# Designing a minibinder for a Streptomyces AIG2-like protein

The target is a gamma-glutamylcyclotransferase AIG2-like domain-containing protein from Streptomyces.

Target sequence: MTALDPHAEHLPFFVYGTLRPGERNHAAHLAGRITSHTPAHLPDTALYDGPGYPYAVETPAAGPVHGDLVTPLPTAYAAVRAALDRLEDYAPGDPHNLYERVAREVRCADGVWRRAWVYVAGERLAEGLRATGTLLPEGSWPPAADASDGGVGETLKPAPPAPPAPRTP

Starting binder: QKKKPITLSELRALLEKLRRRMQRRLAEFARQLRALSGRNPRTKRKIRARQARIKNFYANFSKKLYARFKRRFSSSSSSSSSSSSSQ

Predicted structure:
Amino acid sequence: MTALDPHAEHLPFFVYGTLRPGERNHAAHLAGRITSHTPAHLPDTALYDGPGYPYAVETPAAGPVHGDLVTPLPTAYAAVRAALDRLEDYAPGDPHNLYERVAREVRCADGVWRRAWVYVAGERLAEGLRATGTLLPEGSWPPAADASDGGVGETLKPAPPAPPAPRTP
Amino acid sequence: QKKKPITLSELRALLEKLRRRMQRRLAEFARQLRALSGRNPRTKRKIRARQARIKNFYANFSKKLYARFKRRFSSSSSSSSSSSSSQ
Repeated sequence: MTALDPHAEHLPFFVYGTLRPGERNHAAHLAGRITSHTPAHLPDTALYDGPGYPYAVETPAAGPVHGDLVTPLPTAYAAVRAALDRLEDYAPGDPHNLYERVAREVRCADGVWRRAWVYVAGERLAEGLRATGTLLPEGSWPPAADASDGGVGETLKPAPPAPPAPRTP
Repeated sequence: QKKKPITLSELRALLEKLRRRMQRRLAEFARQLRALSGRNPRTKRKIRARQARIKNFYANFSKKLYARFKRRFSSSSSSSSSSSSSQ
């Protein structure tokens, strides 16, 4: 055991699935517990579709995966990390983790690279996904075909205005 | 990083964790269906379709993983055949 535990570091979280702002688990676990969130992307990572949530699989030269960097309030940090670890069924050192929590660099919308905790598929799940999974080639979840307001959009809260479509120069 | 062969115990544990996550998500959709009135047939149809996709994902992923790794679990005679080329 080293004197430093990298899993104890207080990093923000890069979220790319159900924890993203506007997605179902964001309100349950992050609303009122974060100081900020900003769009970001994670390089060297392939995104796979799953059964109602995506998987991130570390893959050199793949990606990027699009998501958001969320920064917990300092007073809520331990509670947020425990809640997210519980949501992902992550326990440090468990050989059966579906996900591992790793520290990676993400590029934020302001162009700055920041270290963040990321939940990536554990080695055994990643092996299965590379062999048999459904890649999301745009690196975004939910996929455009599933981005309808069906079961996930049944709330009455008005959506924020969509940003203007990107203009081709 | 060099990958070690998956054991049967590890594969069972992986698939059980996936099954538990599937069951939780199916239960969430069941609650959404109960909360809808009978006036939402398009939304109900989308929710049921997502439930079916979740069940199919687990069944197919499980089947493919077992098929891919099965040779390691039942390969005692095959591996001895492979290694006996040095007669």

Every structure and binding outcome here is a computed prediction, not a measurement.

## Around the target's Pro51 and Tyr53

Trial 1 makes Phe57→Trp in the binder's second helix, where the phenylalanine packs against the target's Gly50, Pro51 and Tyr55. The modelled interface improves, and this design replaces the start as the template, the best design so far. Tryptophan keeps the packing and adds a hydrogen bond to the backbone of target Asp49, probably benefiting from a ring that is both broad and able to donate a hydrogen bond.

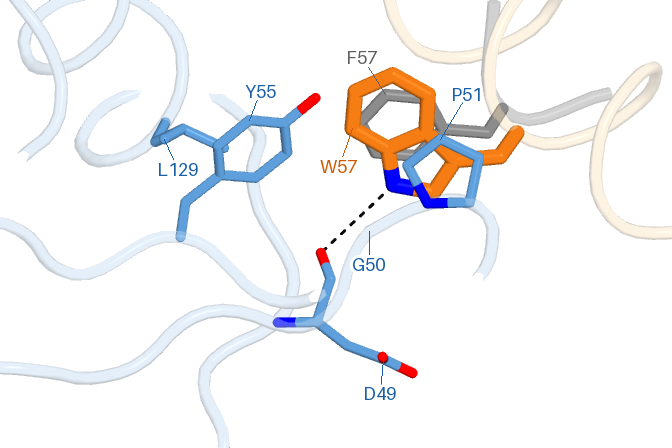
Phe57→Trp near target Asp49, Gly50, Pro51 and Tyr55, with the old side chain gray, the new one orange and the target's residues blue. These views use one predicted model apiece and draw its polar contacts as dashes; some don't hold up in repeat predictions, and the text doesn't count them.

Trial 2 tries Arg25→Tyr in the first helix, replacing a positive charge close to the target's Arg24. Predicted binding is about the same, and the template stands. The tyrosine hydrogen-bonds to target Thr18 and Asn25 and packs on Thr18, Gly52 and Tyr53, but binder Leu65 loses touch with target Gly128. Removing the like charge does not seem sufficient in itself.

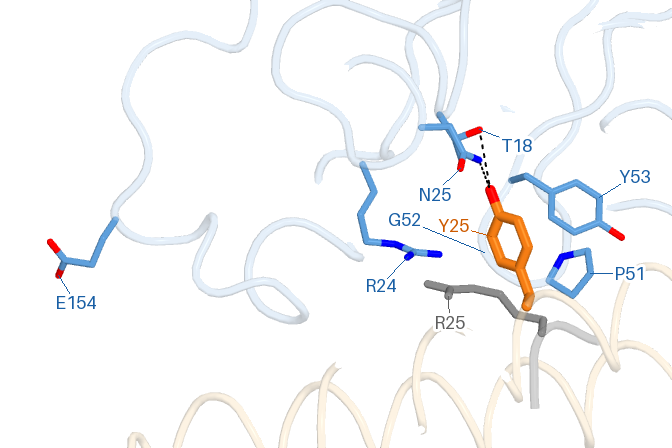
Arg25→Tyr among target Thr18, Arg24, Asn25, Gly52 and Tyr53.

Trial 3 pairs Arg25→Leu, at the same site, with Met22→Asn, where the methionine has no steady contact. The result is expected to be a stronger binder, so both mutations enter the template. Leu25 rests on target Tyr53, while Asn22 hydrogen-bonds to that tyrosine and packs on Pro51. Binder Ile47 also reaches target Leu156. Engaging both the ring and the polar character of Tyr53 may explain the gain, though neither mutation can be credited alone.

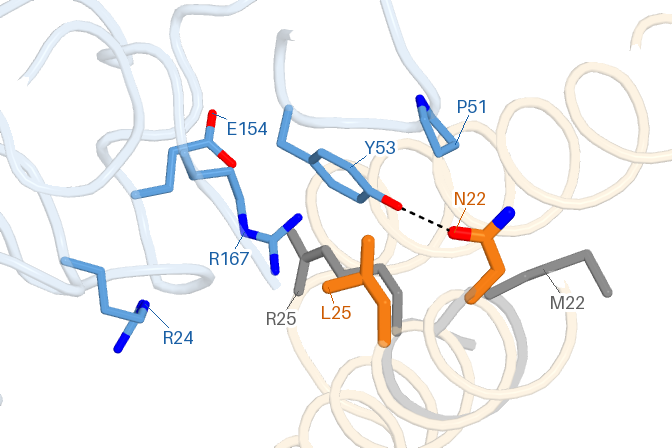
Arg25→Leu and Met22→Asn beside target Arg24, Pro51 and Tyr53.

## The target's Arg124 and the outskirts of the interface

Trial 4 combines Glu10→Met and Glu28→Leu in the first helix. Glu10 forms a salt bridge with target Arg124, and Glu28 only grazes target Arg24. The modelled interface holds level, and neither mutation is kept. Met10 packs on Arg124 and Leu28 on target Thr168, while binder Ile47 and Arg50 lose target Leu156 and Val152. The new packing may simply offset what is lost.

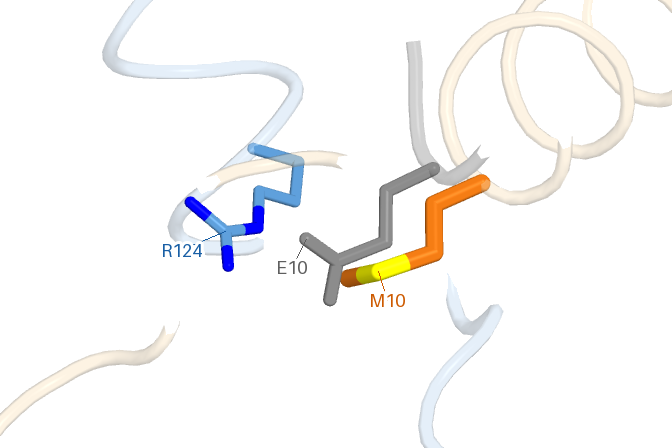
Glu10→Met next to target Arg124.

Trial 5 makes Leu36→Asp in the loop between the binder's helices, where the leucine has no lasting contact with the target. Predicted binding is essentially unchanged, as is the template. Aspartate finds no partner either, and Ile47 slips off target Leu156 at no apparent cost.

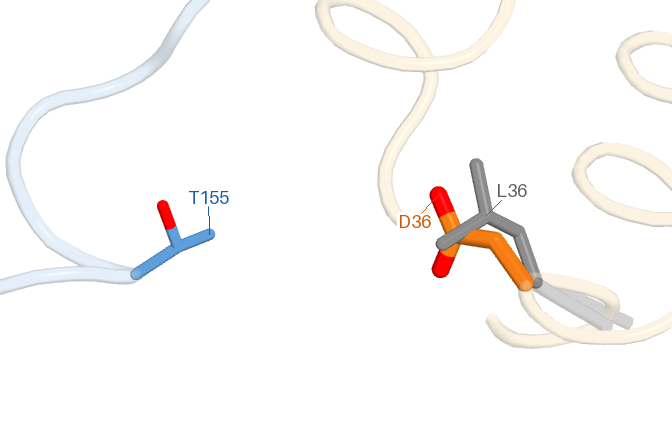
Leu36→Asp with target Thr155.

Trial 6 changes the same unengaged leucine with Leu36→Gln. The design is expected to bind about as well as the template and is set aside. Glutamine also makes no steady contact, suggesting that this position has little bearing on the interface.

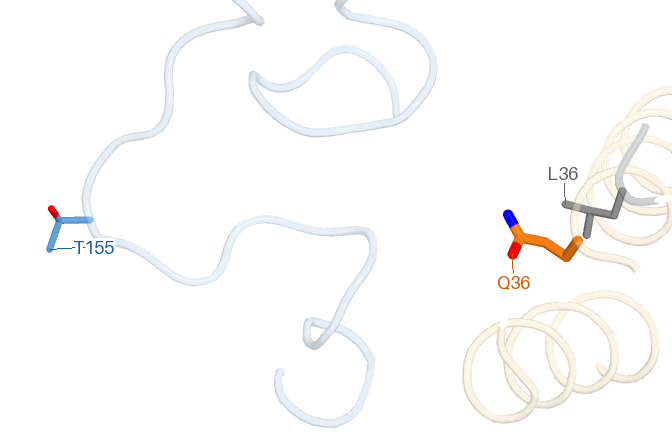
Leu36→Gln with target Thr155.

In trial 7, Thr43→Arg replaces a second-helix residue that just brushes target Leu156. The modelled interface neither improves nor deteriorates, so threonine stays. The arginine settles on no partner. Binder Asn22, Arg24 and Ile47 lose their contacts with target Pro51, Asp89 and Leu156, respectively, which suggests these are not essential.

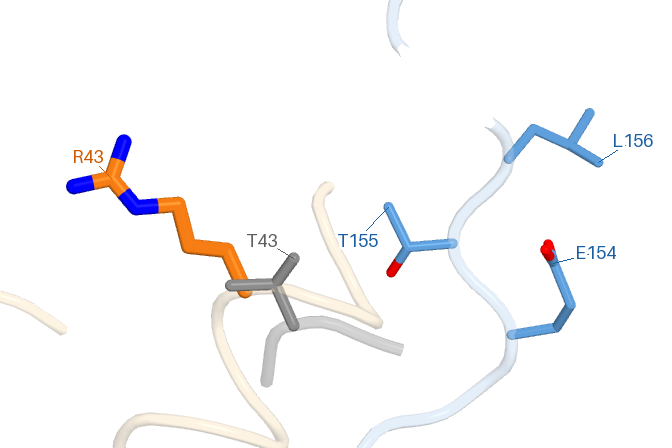
Thr43→Arg near target Glu154, Thr155 and Leu156.

Trial 8 joins Glu10→Arg, at the salt bridge to target Arg124, with Ile54→Asn, where the second-helix isoleucine packs on target Pro51. The modelled interface deteriorates sharply, and both are dropped. Arg10 packs against Arg124 with like charges close together, and the backbone hydrogen bond from binder Lys4 to Arg124 disappears. Asn54 still touches Pro51 and hydrogen-bonds to its backbone. Charge repulsion is a plausible cause, but placing a polar group against the proline may also contribute.

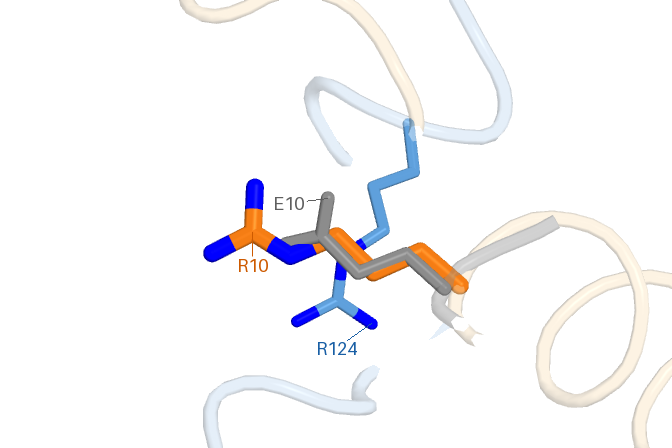
Glu10→Arg next to target Arg124.

## The target's loop from Asp89 to Leu98

Trial 9 brings together Pro5→His, Lys17→Tyr and Ile47→Tyr. Pro5, in the binder's N-terminal loop, skims target Arg124, and Ile47 packs on Leu156. Lys17, in the first helix, packs on target His96 and Leu98 and hydrogen-bonds to the His96 backbone. This is expected to be a weaker binder and is not carried forward. His5 and Tyr47 make no steady contact, while Tyr17 keeps Leu98 and trades His96 for a hydrogen bond to Asp89. Binder Lys4 loses its bond to Arg124, Arg21 its packing on target Tyr53, and Asn22 its bond to Tyr53. These scattered losses may explain the decline, with no single mutation clearly responsible.

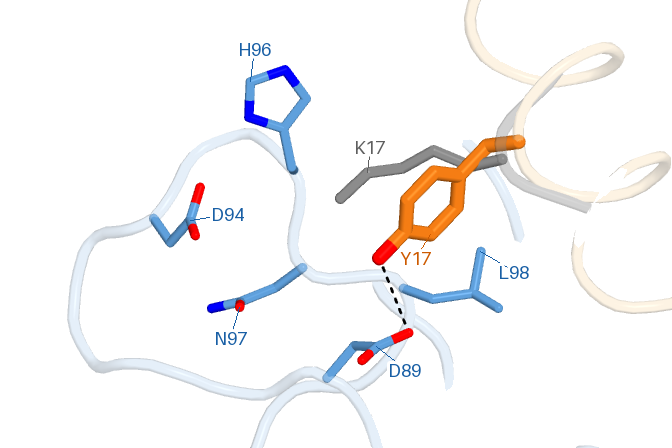
Lys17→Tyr beside target Asp89, His96 and Leu98.

Trial 10 tests Lys17→Arg, at the same His96 and Leu98 contact, along with Arg42→Ala, a second-helix position with no steady partner. Predicted binding holds steady, leaving the template in place. Arg17 forms salt bridges with target Asp89 and Asp94, hydrogen-bonds to the backbone of Asp89 and His96, and packs on Leu98. Ala42 stays unengaged. Binder Arg24 loses its own bridge to Asp89, and Arg50 leaves target Val152, perhaps cancelling the gains.

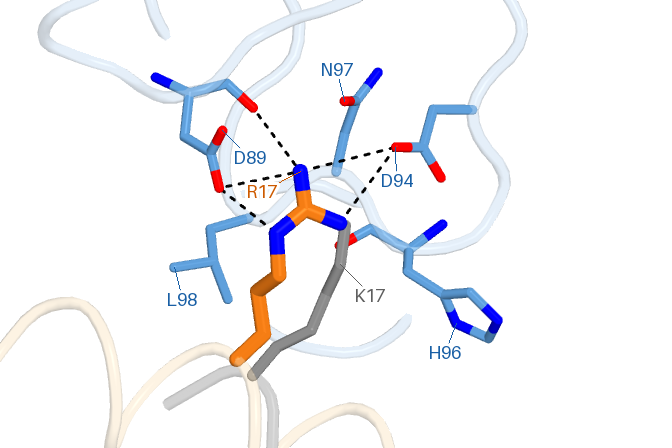
Lys17→Arg among target Asp89, Asp94, His96 and Leu98.

Trial 11 makes Lys17→Leu, Leu25→Phe and Phe29→Met along the first helix. The old residues touch target His96 and Leu98, Tyr53, and Leu156, respectively. The modelled interface comes out about even, and none is adopted. The binder shifts on the target, yet each new residue keeps its packing partners. Phe25 adds target Lys157, and binder Arg68 bonds to the backbone of target Ala131. Preserved packing may be why losing the lysine's hydrogen bond is tolerated.

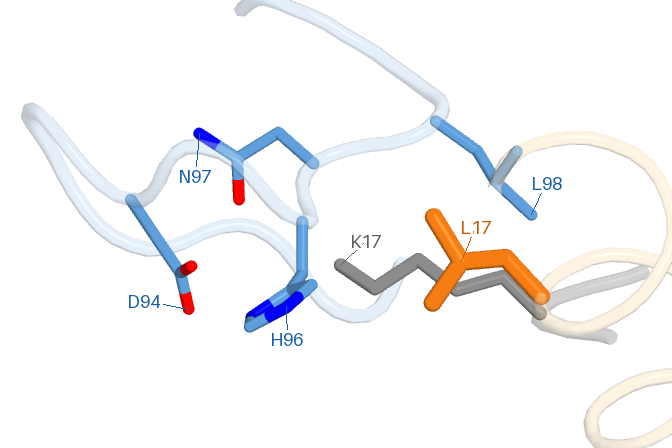
Lys17→Leu beside target His96 and Leu98.

Trial 12 combines Lys17→Arg, Glu28→Tyr and Arg53→Lys. Lys17 lies against target His96 and Leu98, Glu28 is at the fringe of target Arg24, and Arg53, in the second helix, forms a salt bridge with target Asp146. The design is expected to be a stronger binder and becomes the template. Arg17 keeps the lysine's contacts and adds a salt bridge to Asp94. Tyr28 packs on target Arg24 and Thr168, binder Arg24 bonds to the backbone of target Arg167, and Lys53 hardly reaches Asp146. The new aromatic packing may matter, since Arg17 brings no gain in trial 10, but the mutations are not separated.

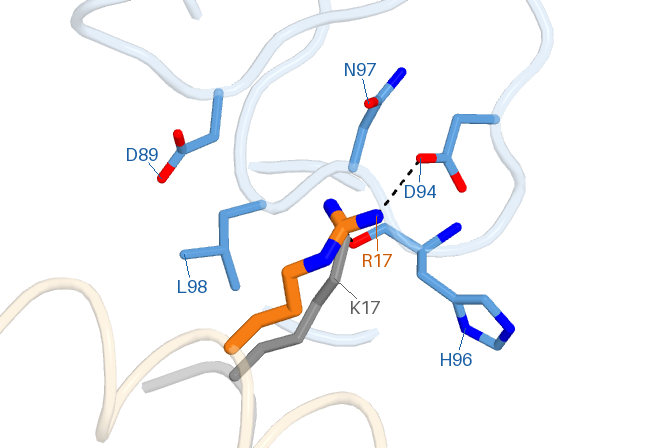
Lys17→Arg beside target Asp94, His96 and Leu98.

## Along the binder's helices

Trial 13 makes Tyr66→Leu at a second-helix position with no regular target contact. Predicted binding scarcely moves, and tyrosine is retained. Leucine is equally unengaged, which likely explains the lack of effect.

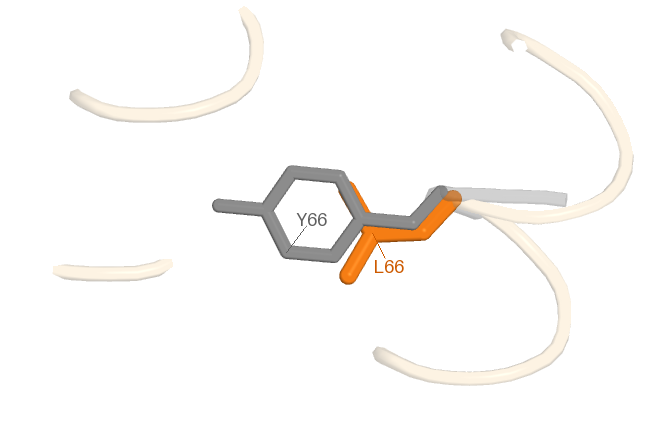
Tyr66→Leu, with no target residue close enough to be drawn.

Trial 14 introduces Glu10→Ile, Arg17→Leu and Arg24→Val. The old residues form salt bridges with target Arg124, Asp94 and Asp89, respectively, and the arginines also bond to the backbone of target His96 and Arg167. The modelled interface deteriorates, so the template stands. Ile10 packs on Arg124 and Leu17 on Leu98, while Val24 only skirts target Pro164 to Pro166. The binder shifts, gaining packing on target Glu127 and Thr132, but Lys4 loses its bond to Arg124 and Arg21 its packing on target Tyr53 and Pro169. Nonpolar residues at 10 and 17 are tolerated in trials 4 and 11, so the cost may come from Val24 or from removing these charges together.

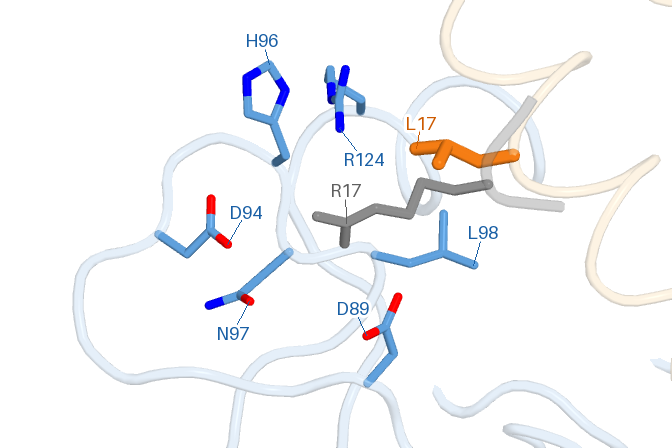
Arg17→Leu near target Asp89, Asp94, His96 and Leu98.

Trial 15 pairs Ala13→Gly with Arg21→Gln in the first helix. Ala13 lightly touches target His96. Arg21 forms a salt bridge with target Glu88, hydrogen-bonds to Tyr53 and the Leu87 backbone, and packs on Tyr53, Leu98, Tyr99 and Pro169. A weaker binder is predicted, and both mutations are discarded. Gly13 has no steady contact, and Gln21 keeps only Leu98. Binder Asn22, Arg24 and Tyr28 also lose contacts with target Tyr53, Arg167 and Thr168. Glutamine probably lacks the reach and charge to sustain this network, although glycine may loosen the helix too.

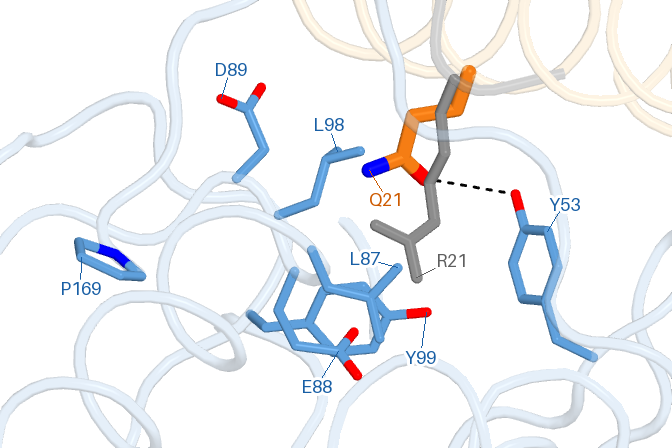
Arg21→Gln among target Tyr53, Leu87, Glu88, Leu98, Tyr99 and Pro169.

Trial 16 makes Leu65→Asn in the second helix, where the leucine packs on target Gly128. The modelled interface improves, and the mutation joins the template. Asparagine hydrogen-bonds to target Thr132, and binder Leu25 gains packing on target Arg24. A small polar side chain seems to suit the threonine's hydroxyl better than leucine does.

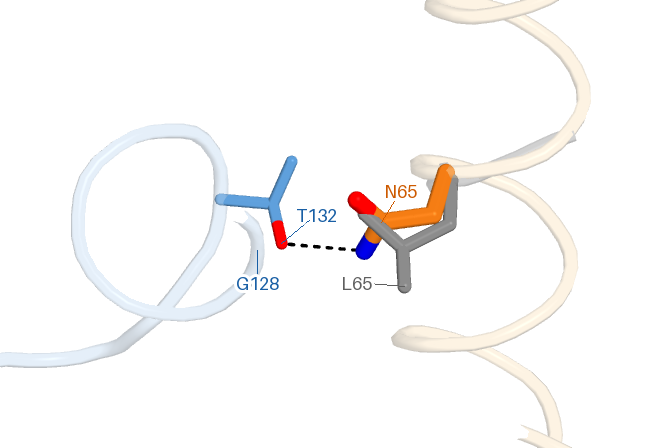
Leu65→Asn beside target Gly128 and Thr132.

## The whole interface

The best design is that of trial 16, carrying Lys17→Arg, Met22→Asn, Arg25→Leu, Glu28→Tyr, Arg53→Lys, Phe57→Trp and Leu65→Asn. It is expected to be a much stronger binder than the start, and its interface is predicted with confidence.

Final binder: QKKKPITLSELRALLERLRRRNQRLLAYFARQLRALSGRNPRTKRKIRARQAKIKNWYANFSKKNYARFKRRFSSSSSSSSSSSSSQ

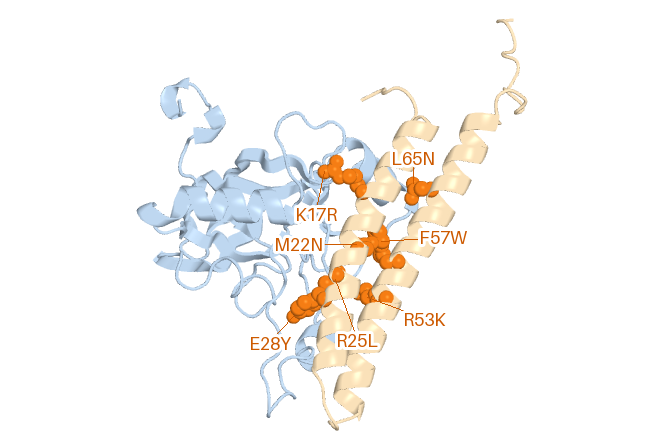
The final complex, with the target pale blue, the binder pale orange and the side chains that differ from the start as orange spheres.

## What the target wants

The predictions favor tryptophan at binder position 57, against the target's Asp49 to Pro51 loop, and asparagine at 65, facing target Thr132. Each improves the modelled interface as a single mutation. Asn22 and Leu25 around target Tyr53, and Tyr28 against target Arg24 and Thr168, are favored as parts of combinations.

Arginines at binder positions 17, 21 and 24 suit the target's acidic Glu88, Asp89 and Asp94, with Arg21 the most connected and position 17 more flexible. Binder Leu14, Leu18 and Phe61 supply nonpolar packing around target Leu98, Leu125 and Leu129, and Ile54 covers Pro51, though none is tested alone. Target Arg124 is met by binder Glu10 and the Lys4 backbone.

On the evidence of combined mutations, the predictions argue against a positive charge at 10 with a polar residue at 54, against shortening Arg21 alongside a glycine at 13, and against removing the charges at 10, 17 and 24 together. The changes tried at 36, 43 and 66, which make little or no target contact, bring no predicted benefit.